A helical minibinder against a PepSY-like domain

Glutamate is the signature residue of this site, recurring across the strands of a putative beta-lactamase-inhibitor-like PepSY-like domain-containing protein from Bacteroidota.

Target sequence: MKKTTLIIFGLLTTTGLLAQTKPNKNIPAVVQNAFTKQYPTVKSVKWDKEETDFEASFDLNGLDNSALFDAKGNLLETETEIKELPKEILAYIKAKYPNQKITESAKITNAKGQVSYEAEIKGKDLIFDSKGAFLKEIKK

Starting binder, 67 residues: QQERQRELNAEIRRLKRRFRRQLRRLLRQLEEAQGNPGEQRRIEQEIEELIRRYRRARRRLERLRRQ

The two are predicted to dock like this:
Amino acid sequence: MKKTTLIIFGLLTTTGLLAQTKPNKNIPAVVQNAFTKQYPTVKSVKWDKEETDFEASFDLNGLDNSALFDAKGNLLETETEIKELPKEILAYIKAKYPNQKITESAKITNAKGQVSYEAEIKGKDLIFDSKGAFLKEIKK
Amino acid sequence: QQERQRELNAEIRRLKRRFRRQLRRLLRQLEEAQGNPGEQRRIEQEIEELIRRYRRARRRLERLRRQ
């Protein structure tokens, strides 16, 4: 009689779930707790260290999101993908770059609650304040 | 192949976010250094180096994405 149970369990150990989904031990518990408190419905997050800070990358409502925390769990910045920029920004980009497609759009909120917007066109990032006024272009 | 492309796309987006964040920090430092030309020059050199590192990393990820 075949001992398929042993083979099946051997294949389950090769599921690699432990190797592929290891907890991120390099992220302070206070930071991960702050993330969960801020985003209680998010089940999947990718953590990255950025100098002395920690970036969470995650999906929320089908949109790319990130949140940057310091080592004490204070929220320093969020960035949220948006589907449409404010009208003033769209008008500016259409006037100055009429033949260019906007390939990414994001809303950034800093620790003081101040909002800015960023739009990507080919080879450039365009930065706007909360009122839609152009601040800077960055060739990249 | 689809999973690989998805992960590379995500890594490129993360690279862009970190670049923009680091650049904003340097630009704020440059503004704070008004009246100090030596410090402004140092910060401008850091900005140039940041842009060069970003371009190298971006090119590497784009090549991996094409493979």

The binder lays its arginine-rich first helix across these strands, while its second helix approaches the target's C-terminal end. All structures and binding outcomes here are computed, and none has been checked by experiment. Residues belong to the binder unless identified as the target's.

1. R13Y and Q22N alter the first helix, where R13 forms a salt bridge with target D64 and Q22 grazes target E50. In predicted binding, the mutant underperforms the starting design. It cannot be placed reliably on the target; the missing charge may contribute, but the edits are not tested separately.

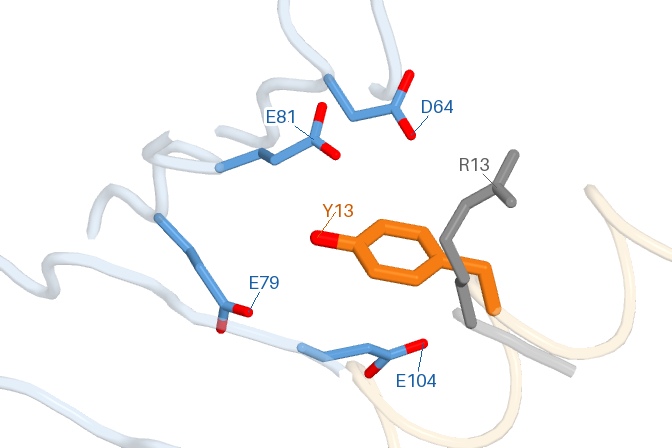
R13Y near target D64, E79, E81 and E104, with the old side chain gray, the new one orange and target residues blue. In every panel, a dashed line is a polar contact in that particular model; only those that persist from model to model count as bonds in the text.

2. R20N and R21N replace two first-helix arginines: R20 pairs with target E79, E118 and D125, and R21 with target E50, E55 and E77. The result is modelled as a far looser binder than the start. No clear binding mode emerges, plausibly because short, neutral asparagines cannot sustain these salt bridges.

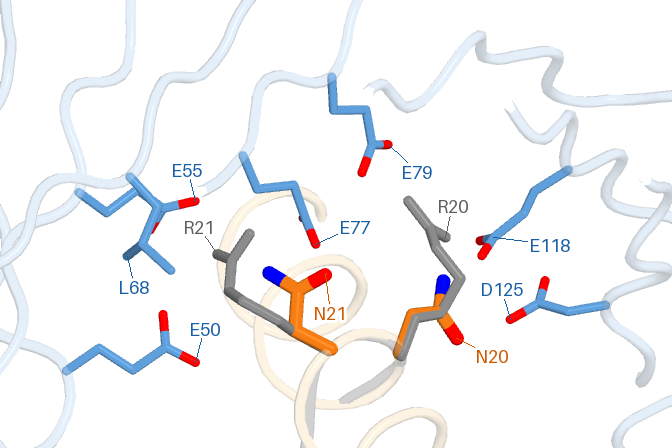
R20N and R21N with target E50, E55, L68, E77, E79, E118 and D125.

3. F19L changes a first-helix ring resting on target I138, and R55K a second-helix arginine brushing target K139 and K140. Binding is predicted to persist essentially unchanged, and neither edit is kept. Both new side chains merely skim target K140, suggesting that the ring's contact is dispensable.

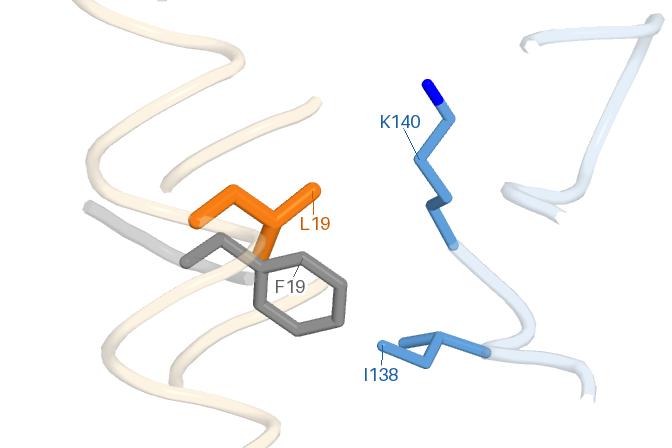
F19L beside target I138 and K140.

4. R13P replaces the partner of target D64, and Y54G a second-helix tyrosine lying against target K140. This binder is expected to bind less avidly than the start. Its placement is uncertain. Proline and glycine both tend to destabilize helices, so the cost may involve folding as well as contacts.

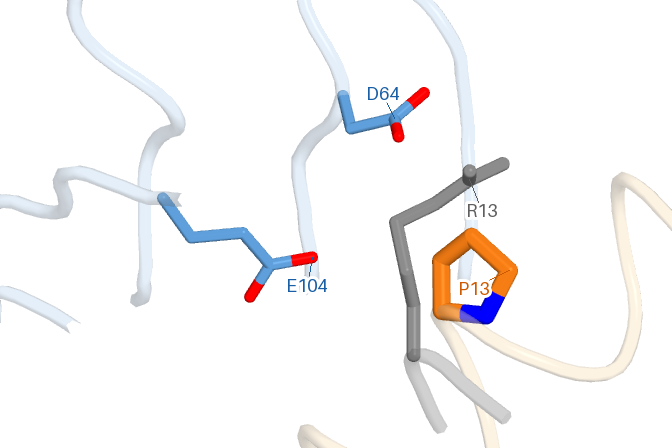
R13P with target D64 and E104.

5. R20L removes the arginine bridging target E79, E118 and D125, while R65K changes a second-helix residue outside the interface. Given these edits, the mutant is expected to roughly equal the start, which is retained. L20 rests against target E118 and I127, and K16 picks up target D125. Nonpolar packing and a neighboring charge apparently compensate for R20.

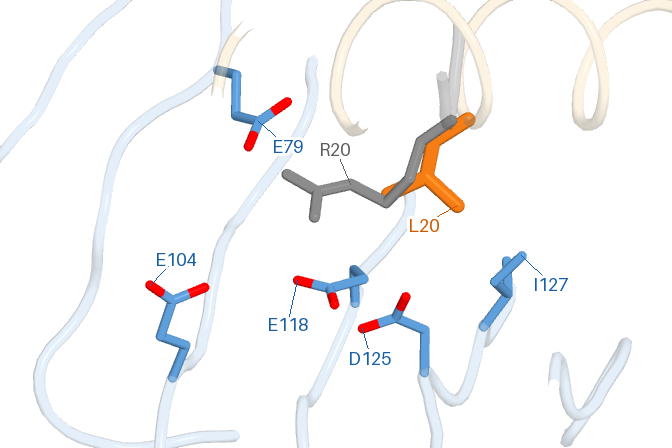
R20L among target E79, E104, E118, D125 and I127.

6. R18K and R20K exchange arginines for lysines; R18 pairs with target D48 and E55, and R20 with target E79, E118 and D125. The mutant's computed binding underperforms that of the start. No dependable arrangement is found. Since charge is conserved, arginine's reach and hydrogen-bonding geometry may matter, perhaps chiefly at position 18, as position 20 tolerates leucine.

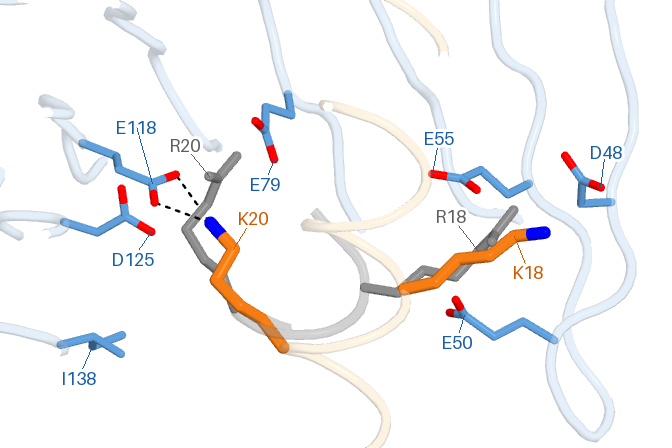
R18K and R20K with target D48, E50, E55, E79, E118, D125 and I138.

7. R17N and I51D affect one helix each. R17 pairs with target E55 and hydrogen-bonds to target S57 and S66, while I51 just reaches target K139. The result is predicted to be a looser binder than the start. Its docking is unresolved; both the loss of arginine's polar network and a new charge at a hydrophobic position are plausible causes.

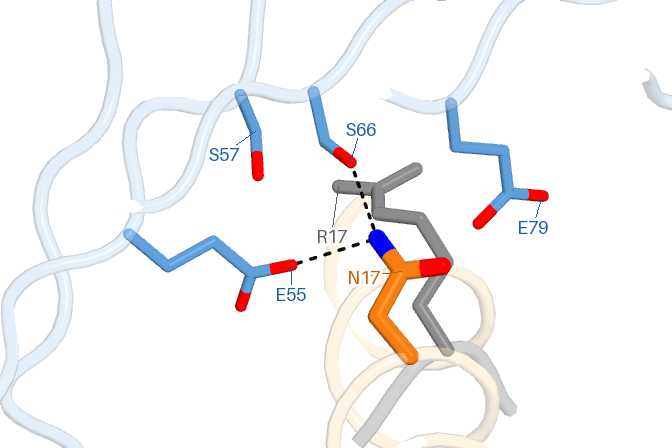
R17N facing target E55, S57, S66 and E79.

8. R20F replaces the arginine that pairs with target E79, E118 and D125 but also lies near the positive target K140. R55Q accompanies it, changing a residue that brushes target K139 and K140. Predicted binding improves, and this becomes the best design so far. The binder shifts, with F20 against target E118, D125, I127 and I138, and Q55 hydrogen-bonded to the backbone of target K139. Covering the isoleucines, relieving repulsion and adding a hydrogen bond may all help, so neither edit takes sole credit.

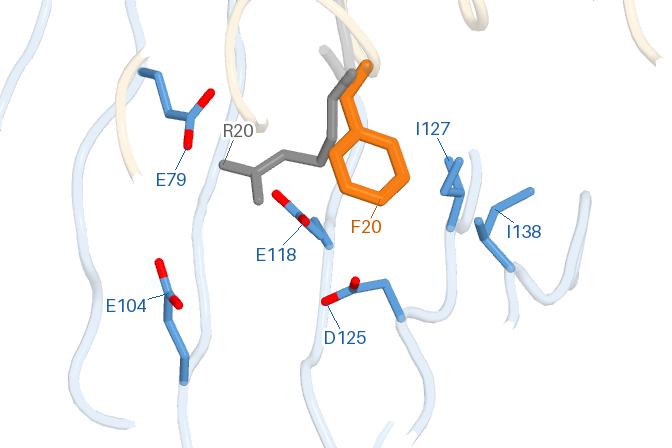
R20F among target E79, E104, E118, D125, I127 and I138.

9. Q34E alters a loop residue away from the target, and I51T a side chain now resting on target I138. The binder is expected to bind more avidly than the best design so far, and both edits are kept. T51 preserves that contact, while K16 loses a salt bridge to target E118. These contacts do not explain the gain.

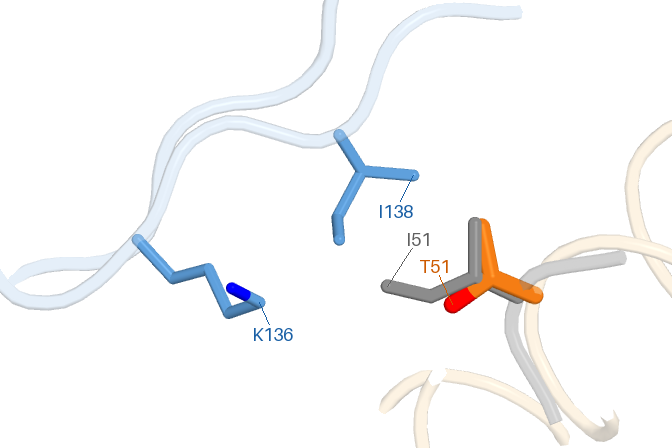
I51T beside target K136 and I138.

10. K16L and R17L replace adjacent first-helix charges. K16 pairs with target E104, E120 and D125, and R17 bonds to target E55 and S57. The mutant is expected to fall far short of the best design so far. It finds no convincing position, probably because leucines offer these polar groups neither charge nor hydrogen bonds.

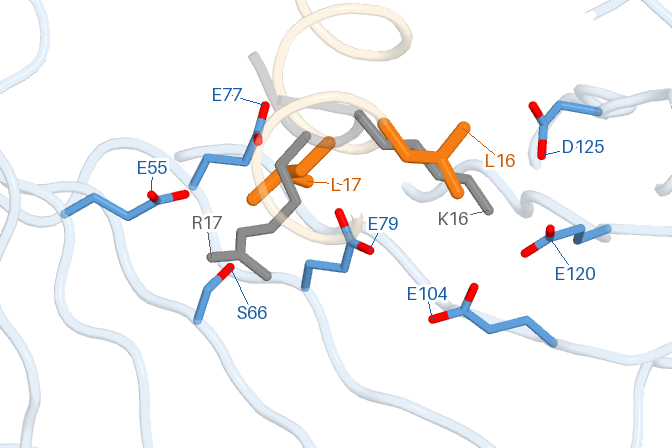
K16L and R17L with target E55, S66, E77, E79, E104, E120 and D125.

11. F20S removes the ring covering target I127 and I138, and R21E reverses the charge facing target E50, E55 and E77. In modelled binding, the mutant greatly underperforms the best design so far. The complex is poorly defined, but a carboxylate among three glutamates would presumably be repelled, compounding any loss of packing.

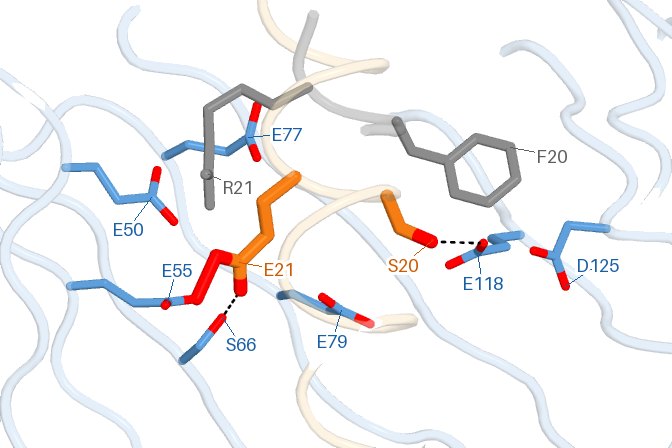
F20S and R21E with target E50, E55, S66, E77, E79, E118 and D125.

12. R17D and R21N replace two arginines that share target E55, with R21 also lying against target L68. The predicted result is a much looser binder than the best design so far. Its orientation is uncertain. Exchanging two positive charges for an acid and an amide probably destroys the match to this acidic patch.

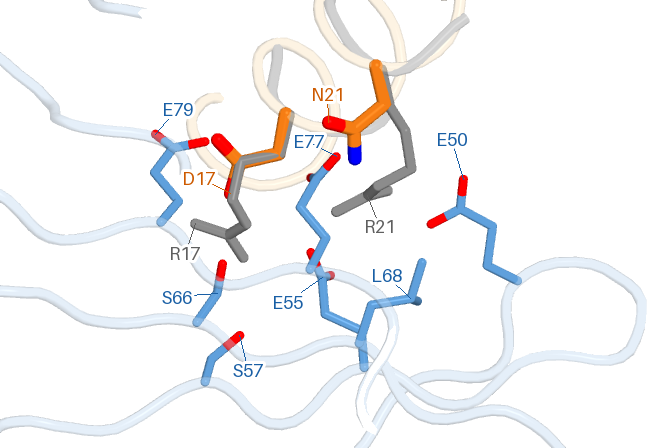
R17D and R21N with target E50, E55, S57, S66, L68, E77 and E79.

13. Q5R and R25A change first-helix residues without lasting target contacts, although R25 pairs with target D53 in the starting design. Computed binding improves over the best design so far, and both edits carry forward. Neither new residue engages the target, and R58 loses a salt bridge to target D125, leaving the gain unexplained by contacts.

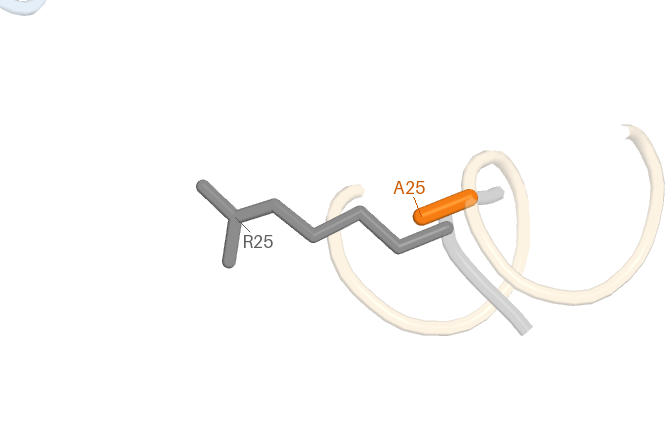
R25A, with no target residue near enough to draw.

14. Q40E and I43V alter second-helix residues that stand clear of the target. The binder is expected to bind about as avidly as the best design so far, and the edits are dropped. Both positions remain outside the interface, which probably explains their tolerance.

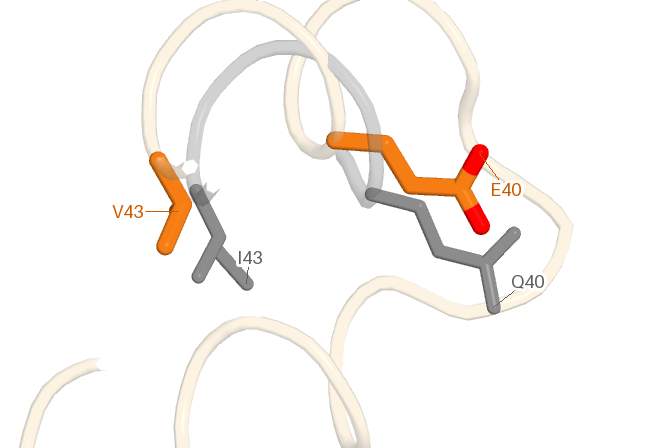
Q40E and I43V, with no target residue in drawing range.

15. F19I and Y54R replace two rings, one on each helix, that both now touch target I138. Given these edits, predicted binding falls far short of the best design so far. No trustworthy complex results. The earlier tolerance of F19L casts suspicion on Y54R, which would put a charge against a nonpolar side chain, though isoleucine may carry its own cost.

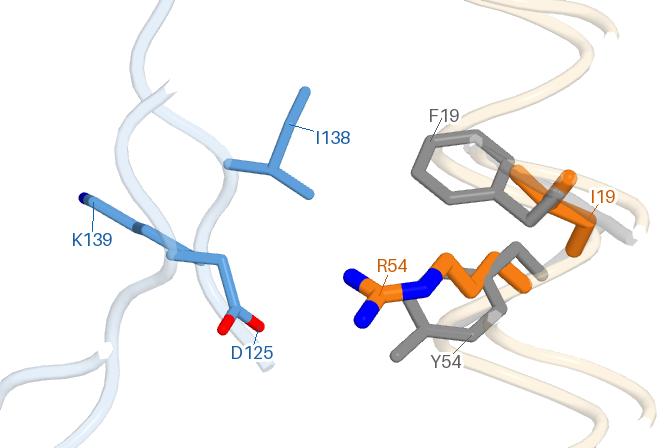
F19I and Y54R near target D125, I138 and K139.

16. R24E reverses a first-helix charge that pairs with target E77 and E118 and leans on target I108. The mutant's predicted binding greatly underperforms that of the best design so far. E24 finds no stable partner, the binder shifts, and R17 loses its hydrogen bond to target S57. Turning attraction into repulsion appears to disturb the wider interface.

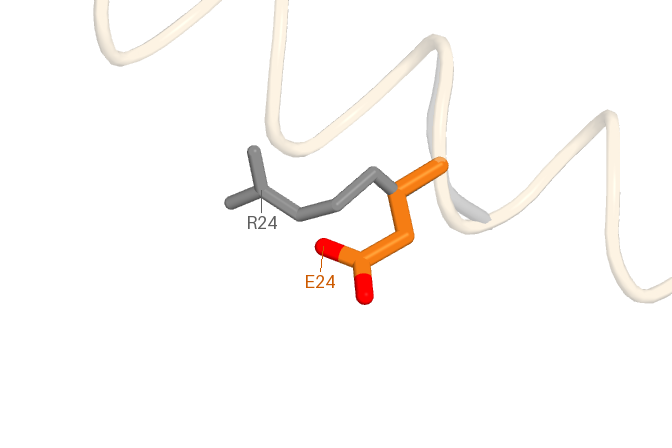
R24E, with no target residue close enough to show.

17. Q40E is tried alone, at a second-helix position with no persistent target contact. The result is modelled as about as tight a binder as the best design so far and is not kept. E40 also lacks a partner, suggesting that the cost of a negative charge depends on its location.

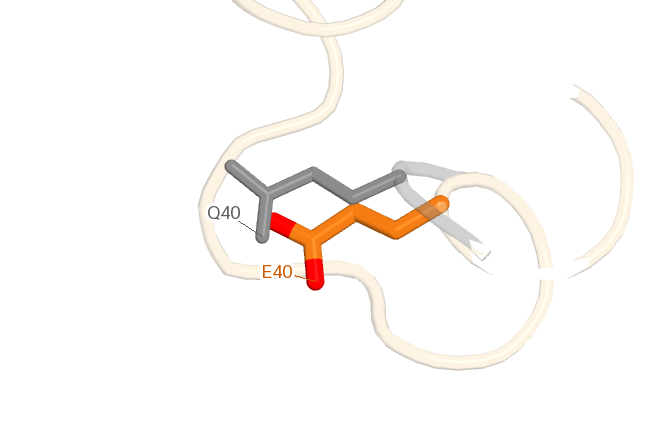
Q40E, with no target residue near enough to draw.

18. F19S puts a small polar residue in place of the ring touching target I138. Predicted binding improves over the best design so far, and the edit is kept. S19 makes no lasting target contact, but L27 now meets target I127 and R28 hydrogen-bonds to target Q114, while K16 releases target E104 and E120. Removing the bulk may let the helix settle more favorably.

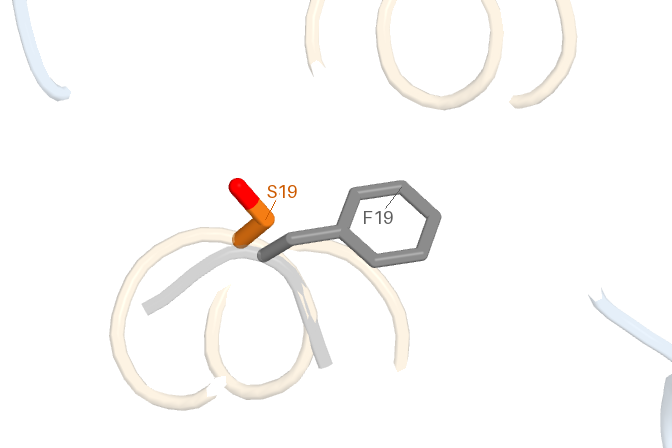
F19S, with no target residue in drawing range.

Mutant 18 is the best design overall, carrying Q5R, F19S, R20F, R25A, Q34E, I51T and R55Q. Its interface is modelled with confidence, and its predicted binding is far better than that of the start.

Final sequence: QQERRRELNAEIRRLKRRSFRQLRALLRQLEEAEGNPGEQRRIEQEIEELTRRYQRARRRLERLRRQ

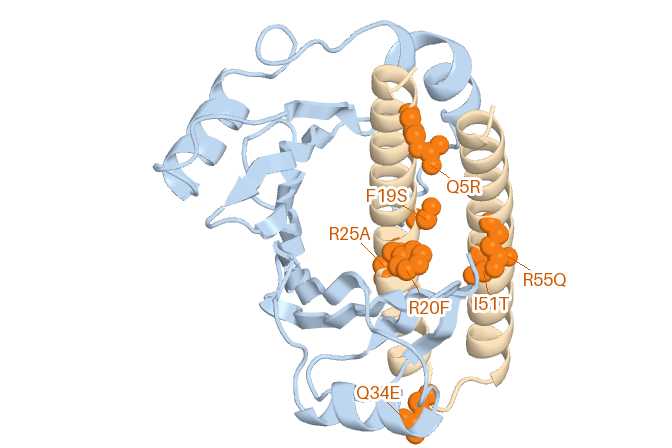
The final complex, with the target pale blue, the binder pale orange and side chains that differ from the start as orange spheres.

The predictions favor a helix that matches two kinds of surface. The acidic strands call for long, positive side chains: R17 at target E55 and S57, R21 among target E50, E55 and E77, and R24 between target E77 and E118. Of these, only R24 is tested alone. R14, K16, R18 and R28 supply surrounding contacts.

Around target I127 and I138, the predictions favor nonpolar packing from F20, L23, L27 and the ring of Y54. T51 also touches this patch, Q55 offers an amide to the nearby target backbone, and position 19 does better with serine than with phenylalanine. They argue against acidic or short neutral residues in the central arginine cluster and, on the evidence of paired edits, against lysine at 18, arginine at 54 and helix-breaking residues at the interface.